Designing a minibinder for 5-formyltetrahydrofolate cyclo-ligase from Maricaulaceae

Target sequence: MLNGWRKKRLRQRALASRLALAEASPGASRALVDHFPDNVWPAVHTVVAGYWPVRGEIDPRPLMETFMLEQAQLALPVVAGKDAPLQFRAWSPDDALETGAFGIDVPDARKPLLVPSLVLVPLAAFDKRCHRIGYGAGFYDRTLSALRASGPVIAVGLAYEGQRTGQIPAGRHDVALDYVVTEQACYAASD

Starting binder, the first incumbent: MSKKKMHRLKLAVVGLMQDAREYKLTLEEAMKGFEKILKGSGVPQKLIDKTLKRHKEAYDSRGEEEKNPSKILAEPNIALAKDIKAAE

Structure prediction before any mutation:
Amino acid sequence: MLNGWRKKRLRQRALASRLALAEASPGASRALVDHFPDNVWPAVHTVVAGYWPVRGEIDPRPLMETFMLEQAQLALPVVAGKDAPLQFRAWSPDDALETGAFGIDVPDARKPLLVPSLVLVPLAAFDKRCHRIGYGAGFYDRTLSALRASGPVIAVGLAYEGQRTGQIPAGRHDVALDYVVTEQACYAASD
Amino acid sequence: MSKKKMHRLKLAVVGLMQDAREYKLTLEEAMKGFEKILKGSGVPQKLIDKTLKRHKEAYDSRGEEEKNPSKILAEPNIALAKDIKAAE
């Protein structure tokens, strides 16, 4: 059973390990395409929320650009407030990013807000049941809860395979992912 | 065309889109690269010609601010995917 200080230490170790995995795995981001589940692949006009990779996060952009070839609309997260769900702003690879209110690179403020039905989720660690350790701020938990209350949303964690760990306890406010995709495999919550 | 082969085709096009942005490729250069990718993936020449014509027409129909070789490569490949399936 993890408590708060053990969970914090596990998160810190997982984030450090992720940096090493990123350095060791230069082809991993493109390999995500081969393991992304077919039944989740976005359709025409599907809004897909990605993220801008930082601190050794596996880069979702090659995968996101393949979704553009399927006529998906892309969006990136914008922090609306520290306790609020994320918002998502339209973005394409040709767009310049700007520094947002929290020092996070975001799409131009004039780009429209979109409501995604497919959300790519960064994480520090995950288990085979698609439970995750995130960054501790709860943004994606609040965001997935809010999105799922208003419509169907599929949440797919993206990670290096080496970020897989043993069973992660789920707290009352932890929102499960539907899948986690790595450069080597796809893990489904329903399996 | 297999699922894996289609994914490799899409990744090759993504790479060309990235090159078009980084090196500021002209439409002609982008279309030559796109043709090479389609040929290397075993797409029949008739479908290649149809696809290139479609993308060039889409480019020509855009306003000047929207004329961007990288963006034209991102034009939906749904028509190409349909045409490949129909030919099989």
């Amino acid at each position: 059973m993890l408590n708060g200080w053990r969970k914090k230490r596990l998160r810190q170790r997982a984030l450090a390990s992720r940096l090493a995995l990123a350095e060791a795995s230069p082809g991993a981001s493109r390999a995500l395409v081969d393991h992304f589940p077919d039944n989740v692949w976005p359709a025409v006009h599907t809004v897909v929320a990605g993220y801008w990779p930082v601190r050794g996060e596996i880069d979702p952009r090659p995968l996101m650009e393949t979704f553009m070839l399927e006529q998906a609309q892309l969006a990136l997260p914008v922090v609306a407030g520290k306790d609020a769900p994320l918002q998502f702003r339209a973005w394409s690879p040709d767009d310049a990013l700007e520094t947002g209110a929290f020092g996070i690179d975001v799409p131009d403020a004039r780009k429209p807000l979109l409501v995604p039905s497919l959300v790519l989720v960064p994480l520090a660690a995950f288990d085979k049941r698609c439970h995750r350790i995130g960054y501790g701020a709860g943004f994606y938990d609040r965001t997935l809860s809010a999105l799922r209350a208003s419509g169907p949303v599929i949440a797919v964690g993206l990670a290096y395979e080496g970020q897989r760990t043993g069973q992660i306890p789920a707290g009352r406010h932890d929102v499960a992912l539907d899948y986690v995709v790595t450069e080597q495999a796809c893990y489904a919550a329903s399996d | 065309m297999s699922k894996k082969k289609m994914h490799r085709l899409k990744l090759a096009v993504v790479g060309l889109m990235q090159d078009a942005r980084e090196y500021k490729l002209t439409l002609e250069e982008a279309m030559k690269g796109f043709e090479k990718i389609l040929k290397g993936s075993g797409v029949p020449q008739k479908l290649i010609d149809k696809t290139l014509k479609r993308h060039k027409e889409a480019y020509d129909s855009r306003g000047e601010e929207e004329k961007n070789p990288s963006k034209i490569l991102a034009e939906p490949n749904i028509a190409l995917a349909k045409d490949i399936k129909a030919a099989e």

All structures and binding effects here are computed rather than measured, so experiments might show otherwise.

Variant 1. True or false: changing binder Leu11 to Ala weakens predicted binding. Prediction: true, by a large margin. Leu11, in helix 1, lies against target Arg30, Val33 and Thr66, whereas alanine reaches only Val33. Binder Lys3 also loses target Asp38, and new polar contacts with target Arg30 do not compensate. This patch probably needs a larger hydrophobic side chain. The incumbent stays.

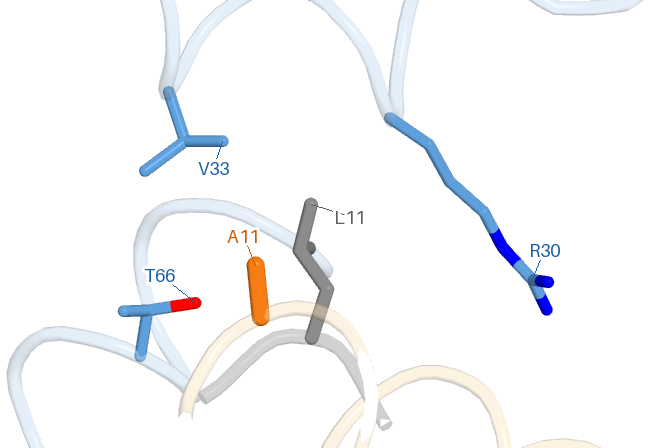
Binder Leu11 to Ala beside target Arg30, Val33 and Thr66, with the old side chain gray, the new one orange and target residues blue. Only one of the repeated predictions is pictured each time, with dashes for its possible hydrogen bonds; only those that persist from model to model count as bonds in the text.

Variant 2. Would a binder with Leu11 to Ser, Val13 to Phe and Ser70 to Met improve on the incumbent? Prediction: no, it is a major setback. The model cannot place this binder reliably, so its contacts are unknown. Small, polar serine plausibly repeats alanine's problem, but phenylalanine may also crowd target Leu69, which Val13 touched. No single substitution can be blamed, and none is kept.

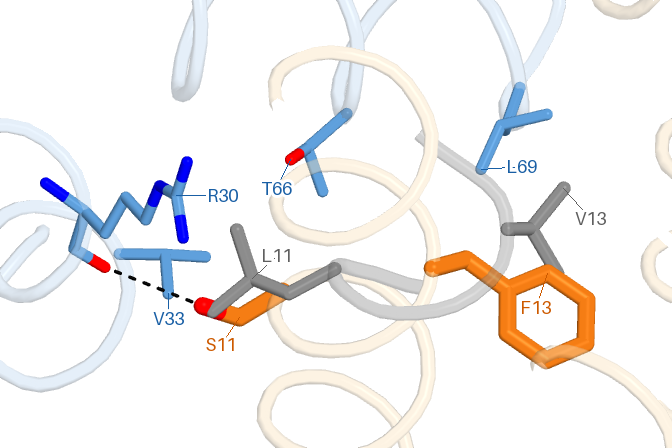
Binder Leu11 to Ser and Val13 to Phe, with target Arg30, Val33, Thr66 and Leu69.

Variant 3. How would you summarise the effect of His7 to Arg in the binder? Prediction: enhanced binding. In helix 1, histidine rested on target Val33 and Trp41. Arginine keeps Trp41 and forms a salt bridge with target Asp38. Its long, positively charged side chain seems well suited to an aromatic ring with an acid nearby. Packing also shifts along the helix, away from target Thr66 and toward Leu69. This variant becomes the incumbent.

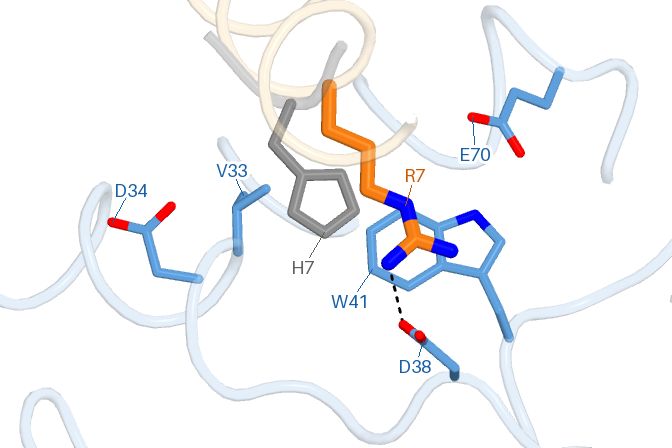
Binder His7 to Arg, with target Val33, Asp34, Asp38, Trp41 and Glu70.

Variant 4. Weaker or stronger: the binder with Lys5 to Arg, Leu11 to Ala and Arg21 to Lys? Prediction: much weaker. Position 5 has no lasting contact either way. Ala11 again touches only target Val33. Lys21 pairs with target Asp94, giving up arginine's salt bridge to Glu65 and its packing on Pro93. Given variant 1, the alanine could be enough to explain the drop, though the others may contribute. The incumbent stays.

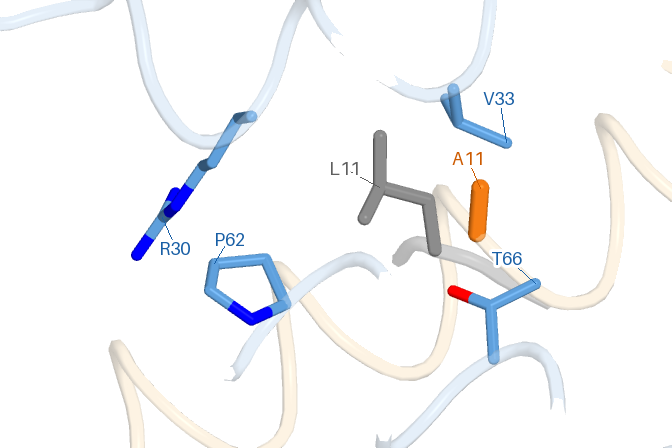
Binder Leu11 to Ala, with target Arg30, Val33, Pro62 and Thr66.

Variant 5. Would one expect Lys10 to Asn to make the binder hold less well than the incumbent? Prediction: no, better binding is expected. Asparagine remains against target Leu69 but gives up lysine's salt bridge with Glu70. Meanwhile binder Leu11 and Val14 regain target Thr66, although Val14 leaves Leu69. The shorter side chain may let helix 1 settle into a fit worth more than the charge pair. This variant becomes the incumbent.

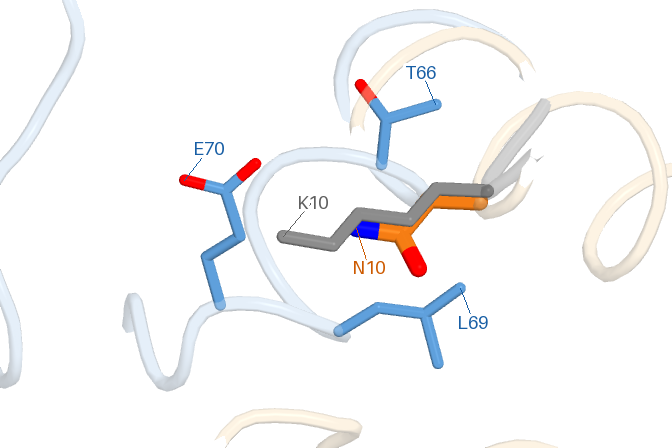
Binder Lys10 to Asn, with target Thr66, Leu69 and Glu70.

Variant 6. A colleague thinks that changing binder Arg8 to Gln weakens binding; do you agree? Prediction: no, binding is comparable. Arginine, in helix 1, only grazes target Asp34, while glutamine makes a hydrogen bond to it. Such a bond may add little when both partners could bond with water instead. The incumbent stays.

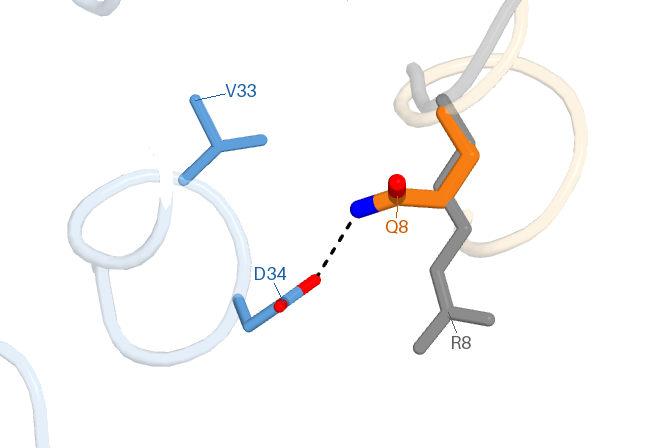
Binder Arg8 to Gln, with target Val33 and Asp34.

Variant 7. True or false: with Arg7 to Pro, the binder holds less tightly than the incumbent. Prediction: true, far less tightly. Proline still touches target Trp41 but cannot form the salt bridge with Asp38. Binder Lys4 takes up that pairing without rescuing the design. Proline also lacks the backbone amide hydrogen that helices rely on, so it may distort helix 1. Arg7 stays.

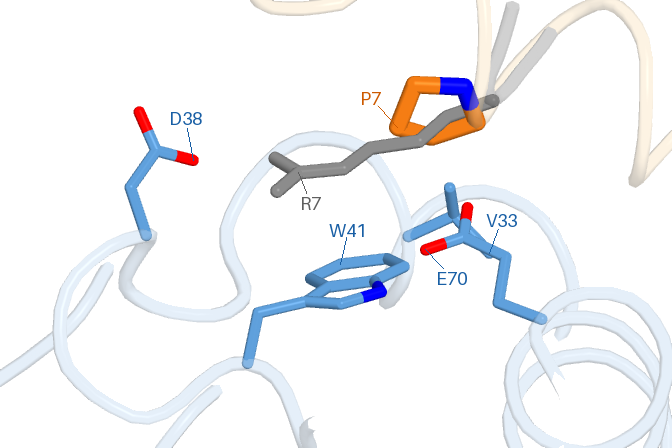
Binder Arg7 to Pro, with target Val33, Asp38, Trp41 and Glu70.

Variant 8. Would it help to swap the incumbent for a binder with Arg7 to Leu, Leu11 to Lys and Met17 to Lys? Prediction: no, that is a large step back. Leu7 keeps target Trp41 but loses Asp38. Lys11 keeps target Val33 and pairs with Asp34, abandoning Arg30 and Thr66. Lys17 leaves target Leu69 for salt bridges with Glu65 and Asp94. The new charge pairs apparently cannot replace what is lost, though the effects cannot be separated. The incumbent stays.

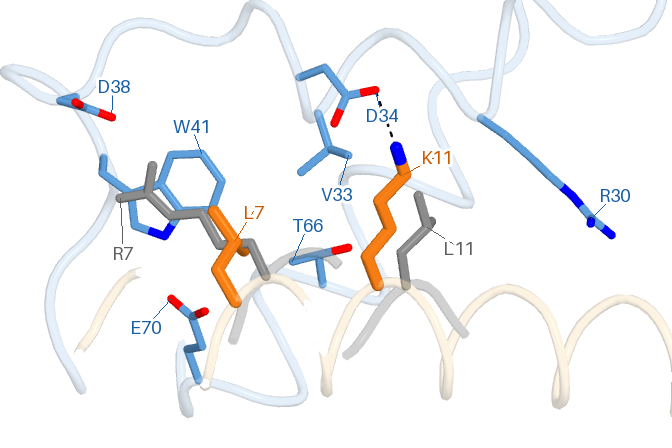
Binder Leu11 to Lys and Arg7 to Leu, with target residues including Arg30, Val33, Asp34, Asp38 and Trp41.

Variant 9. What, in brief, does Glu22 to Lys in the binder do to binding? Prediction: binding is essentially unaltered. Neither side chain at this helix 1 position makes lasting contact with the target, which probably explains why even a charge reversal goes unnoticed. The incumbent stays.

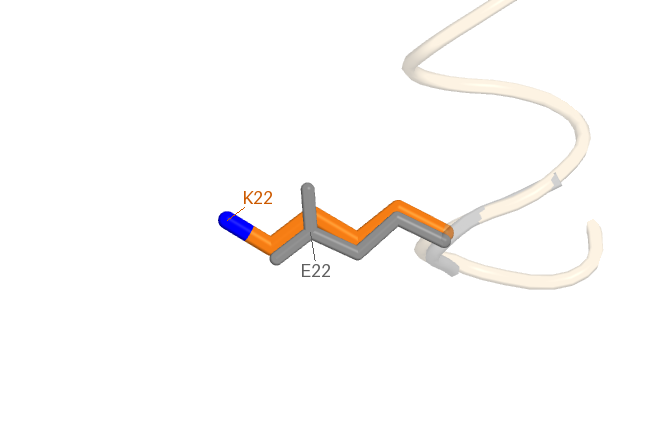
Binder Glu22 to Lys, with no target residue close enough to draw.

Variant 10. Weaker or stronger: the binder with Gln18 to Met, Leu27 to Gln and Pro76 to Ile? Prediction: stronger. Gln18 only brushed target Pro62 and Glu65, whereas methionine packs against the nonpolar ring of Pro62. Position 27, in helix 2, stays clear of the target. In helix 4, Ile76 loses proline's contact with target Gln71, while binder Ile78 and Val14 both gain target Leu69. Better hydrophobic packing is a plausible cause, but no substitution is tested alone. All three enter the new incumbent.

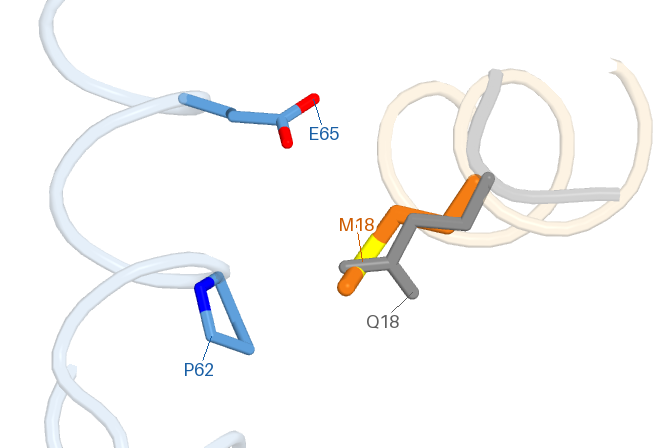
Binder Gln18 to Met, with target Pro62 and Glu65.

Variant 11. Should we anticipate poorer binding when binder Asn77 changes to Ala? Prediction: no, comparable binding is anticipated. In helix 4, alanine rests on target Leu69, which asparagine hardly reached. However, binder Leu11 and Val14 lose target Thr66, so the gain and the losses may cancel. The incumbent stays.

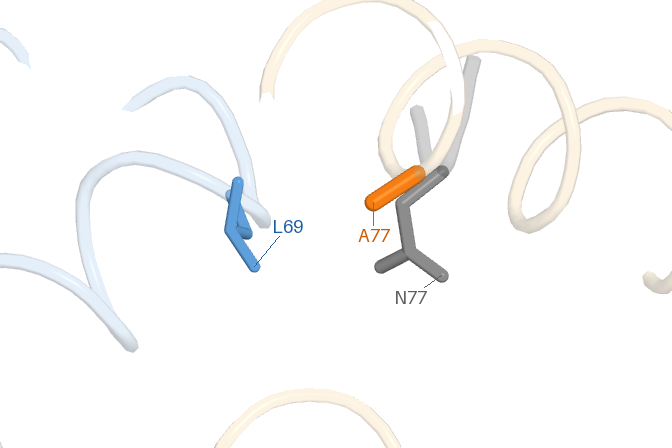
Binder Asn77 to Ala, with target Leu69.

Variant 12. My colleague suspects that Ser70 to Lys makes a poorer binder; what is your opinion? Prediction: your colleague is right, and the loss is large. Serine, in helix 4, only skims target Asp94, while lysine forms a salt bridge with it. Binder Arg21 switches from packing on that aspartate to pairing with it too. Despite these and other gains, binder Leu11 loses target Thr66 and Met17 loses Leu69. The long lysine may pull the binder out of its best fit. Ser70 stays.

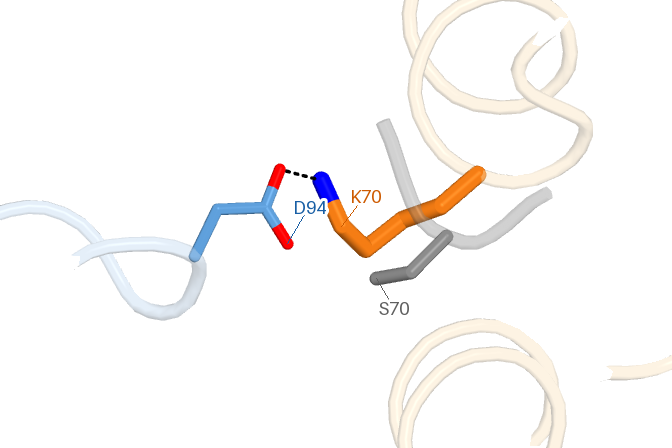
Binder Ser70 to Lys, with target Asp94.

Variant 13. True or false: changing binder Arg21 to Gly loosens predicted binding. Prediction: true, it binds less tightly. Arginine reaches from helix 1 to form a salt bridge with target Glu65 and lies against the loop residues Pro93 and Asp94. Glycine keeps none of this, and its flexibility may also weaken the helix. Both length and charge seem useful here. The incumbent stays.

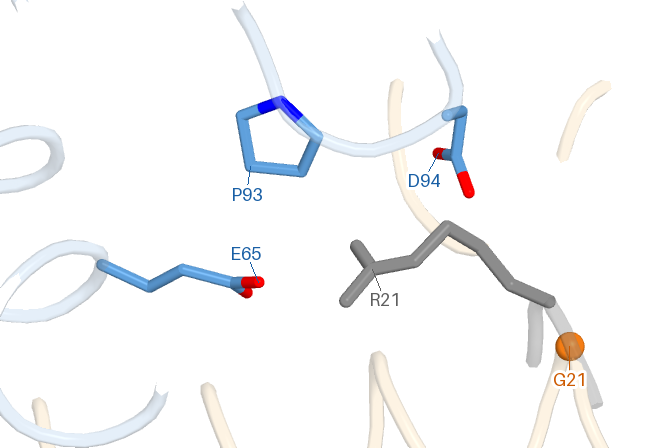
Binder Arg21 to Gly, with target Glu65, Pro93 and Asp94.

Variant 14. Would adopting Gly15 to Glu improve our binder? Prediction: no, it is a lateral move. Glycine, in helix 1, scarcely meets target Arg30, and glutamate forms a salt bridge with it. The charges match, but the cost of shedding water and fixing flexible side chains may offset the attraction. The incumbent stays.

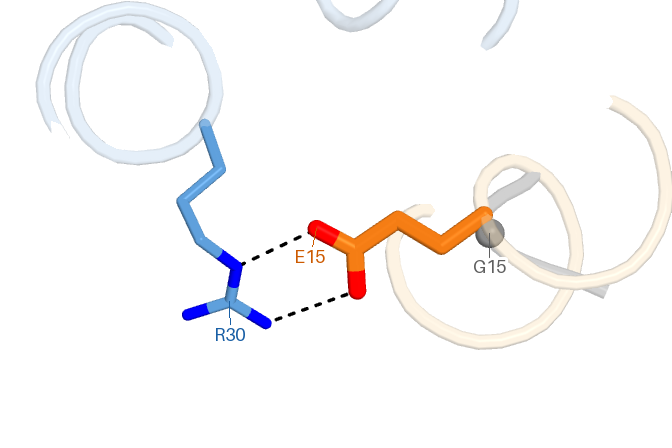
Binder Gly15 to Glu, with target Arg30.

Variant 15. How would you sum up the binder with Arg8 to Pro, Val14 to Ile and Arg21 to Gln? Prediction: greatly reduced binding. No trustworthy bound arrangement emerges, so explanations are tentative. Proline may disrupt helix 1. Isoleucine may overfill the space Val14 occupies among target Pro62, Glu65, Thr66 and Leu69. Glutamine lacks the charge that paired Arg21 with target Glu65. Any of these could matter, and none is kept.

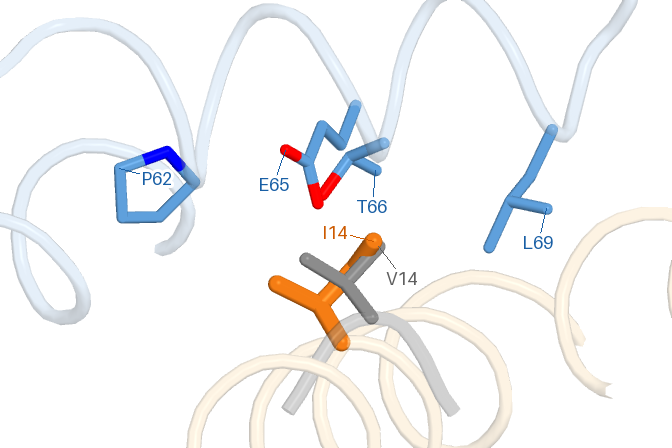
Binder Val14 to Ile, with target Pro62, Glu65, Thr66 and Leu69.

Variant 16. Weaker or stronger: the binder with Ile78 to Met? Prediction: neither. In helix 4, isoleucine touches target Leu69 and Gln71, while methionine keeps only Leu69. This suggests that either hydrophobic side chain covers the leucine adequately and that the Gln71 contact adds little. The incumbent stays.

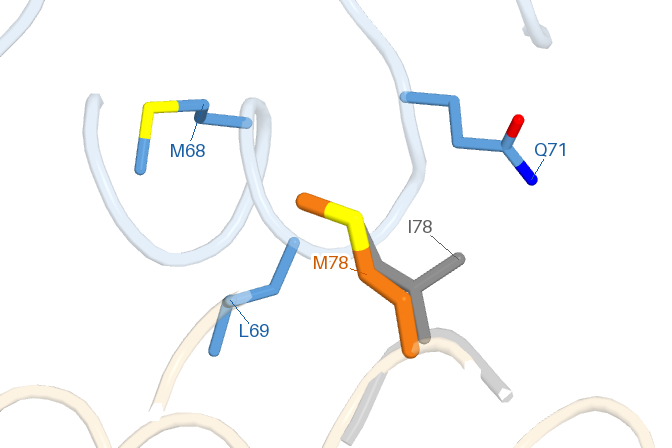
Binder Ile78 to Met, with target Met68, Leu69 and Gln71.

Variant 17. Would one expect the binder with Met17 to Leu to fall behind the incumbent? Prediction: no, similar binding is expected. Leucine, comparable in size and also nonpolar, takes over methionine's place against target Leu69. Binder Val14 loses that residue while Ser70 gains a hydrogen bond to target Asp94, with no evident net effect. The incumbent stays.

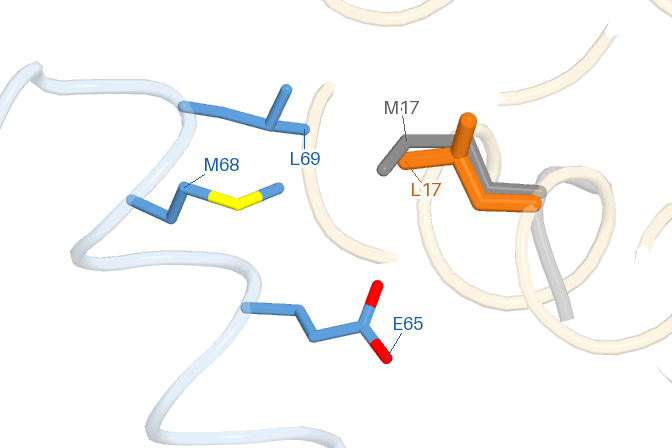
Binder Met17 to Leu, with target Glu65, Met68 and Leu69.

Variant 18. Is my colleague right that a binder with Met17 to Ile, Arg21 to Ile and Ala74 to Gly binds more poorly? Prediction: yes, much more poorly. Ile17 makes only glancing contact with target Leu69 and Glu65. Ile21 still lies on target Pro93 and Asp94 but cannot pair with Glu65. Position 74 remains marginal to the interface, though glycine could loosen helix 4. The lost packing and salt bridge are likely contributors, in unknown shares. The incumbent stays.

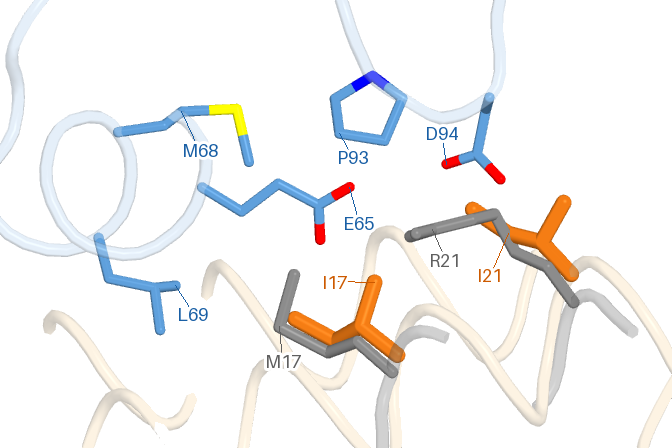
Binder Arg21 to Ile and Met17 to Ile, with target Glu65, Met68, Leu69, Pro93 and Asp94.

The best design overall is variant 10, which carries His7 to Arg, Lys10 to Asn, Gln18 to Met, Leu27 to Gln and Pro76 to Ile. It is predicted to bind far better than the starting binder, and its interface is modelled with confidence.

Final sequence: MSKKKMRRLNLAVVGLMMDAREYKLTQEEAMKGFEKILKGSGVPQKLIDKTLKRHKEAYDSRGEEEKNPSKILAEINIALAKDIKAAE

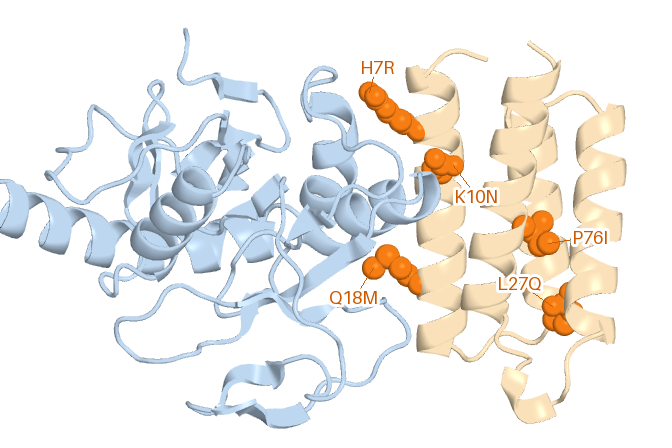
The final complex, with the target pale blue, the binder pale orange and side chains that differ from the start as orange spheres.

For this target, the predictions favor a helix with a hydrophobic middle and an arginine toward each end. Binder Arg7 pairs with target Asp38 and rests on Trp41, while binder Arg21 pairs with target Glu65 and rests on Pro93 and Asp94. Between them, position 11 favors leucine against target Arg30, Val33 and Thr66, and binder Val14 sits among target Pro62, Glu65, Thr66 and Leu69. Methionine at 18 covers target Pro62, although its own contribution is unproven.

Around target Leu69, the predictions favor asparagine over lysine at binder position 10, alongside nonpolar side chains: valine at 13, methionine or leucine at 17, and isoleucine or methionine at 78. Binder Asn68 and Lys71 add contacts with target Asp94 but are never varied.

The predictions argue against shrinking Leu11, putting proline at 7, giving up Arg21 or placing lysine at 70. Extra polar contacts at 8 and 15 bring no clear modelled gain, so the favored approach is to preserve the central packing and both arginine salt bridges before adding more charge pairs.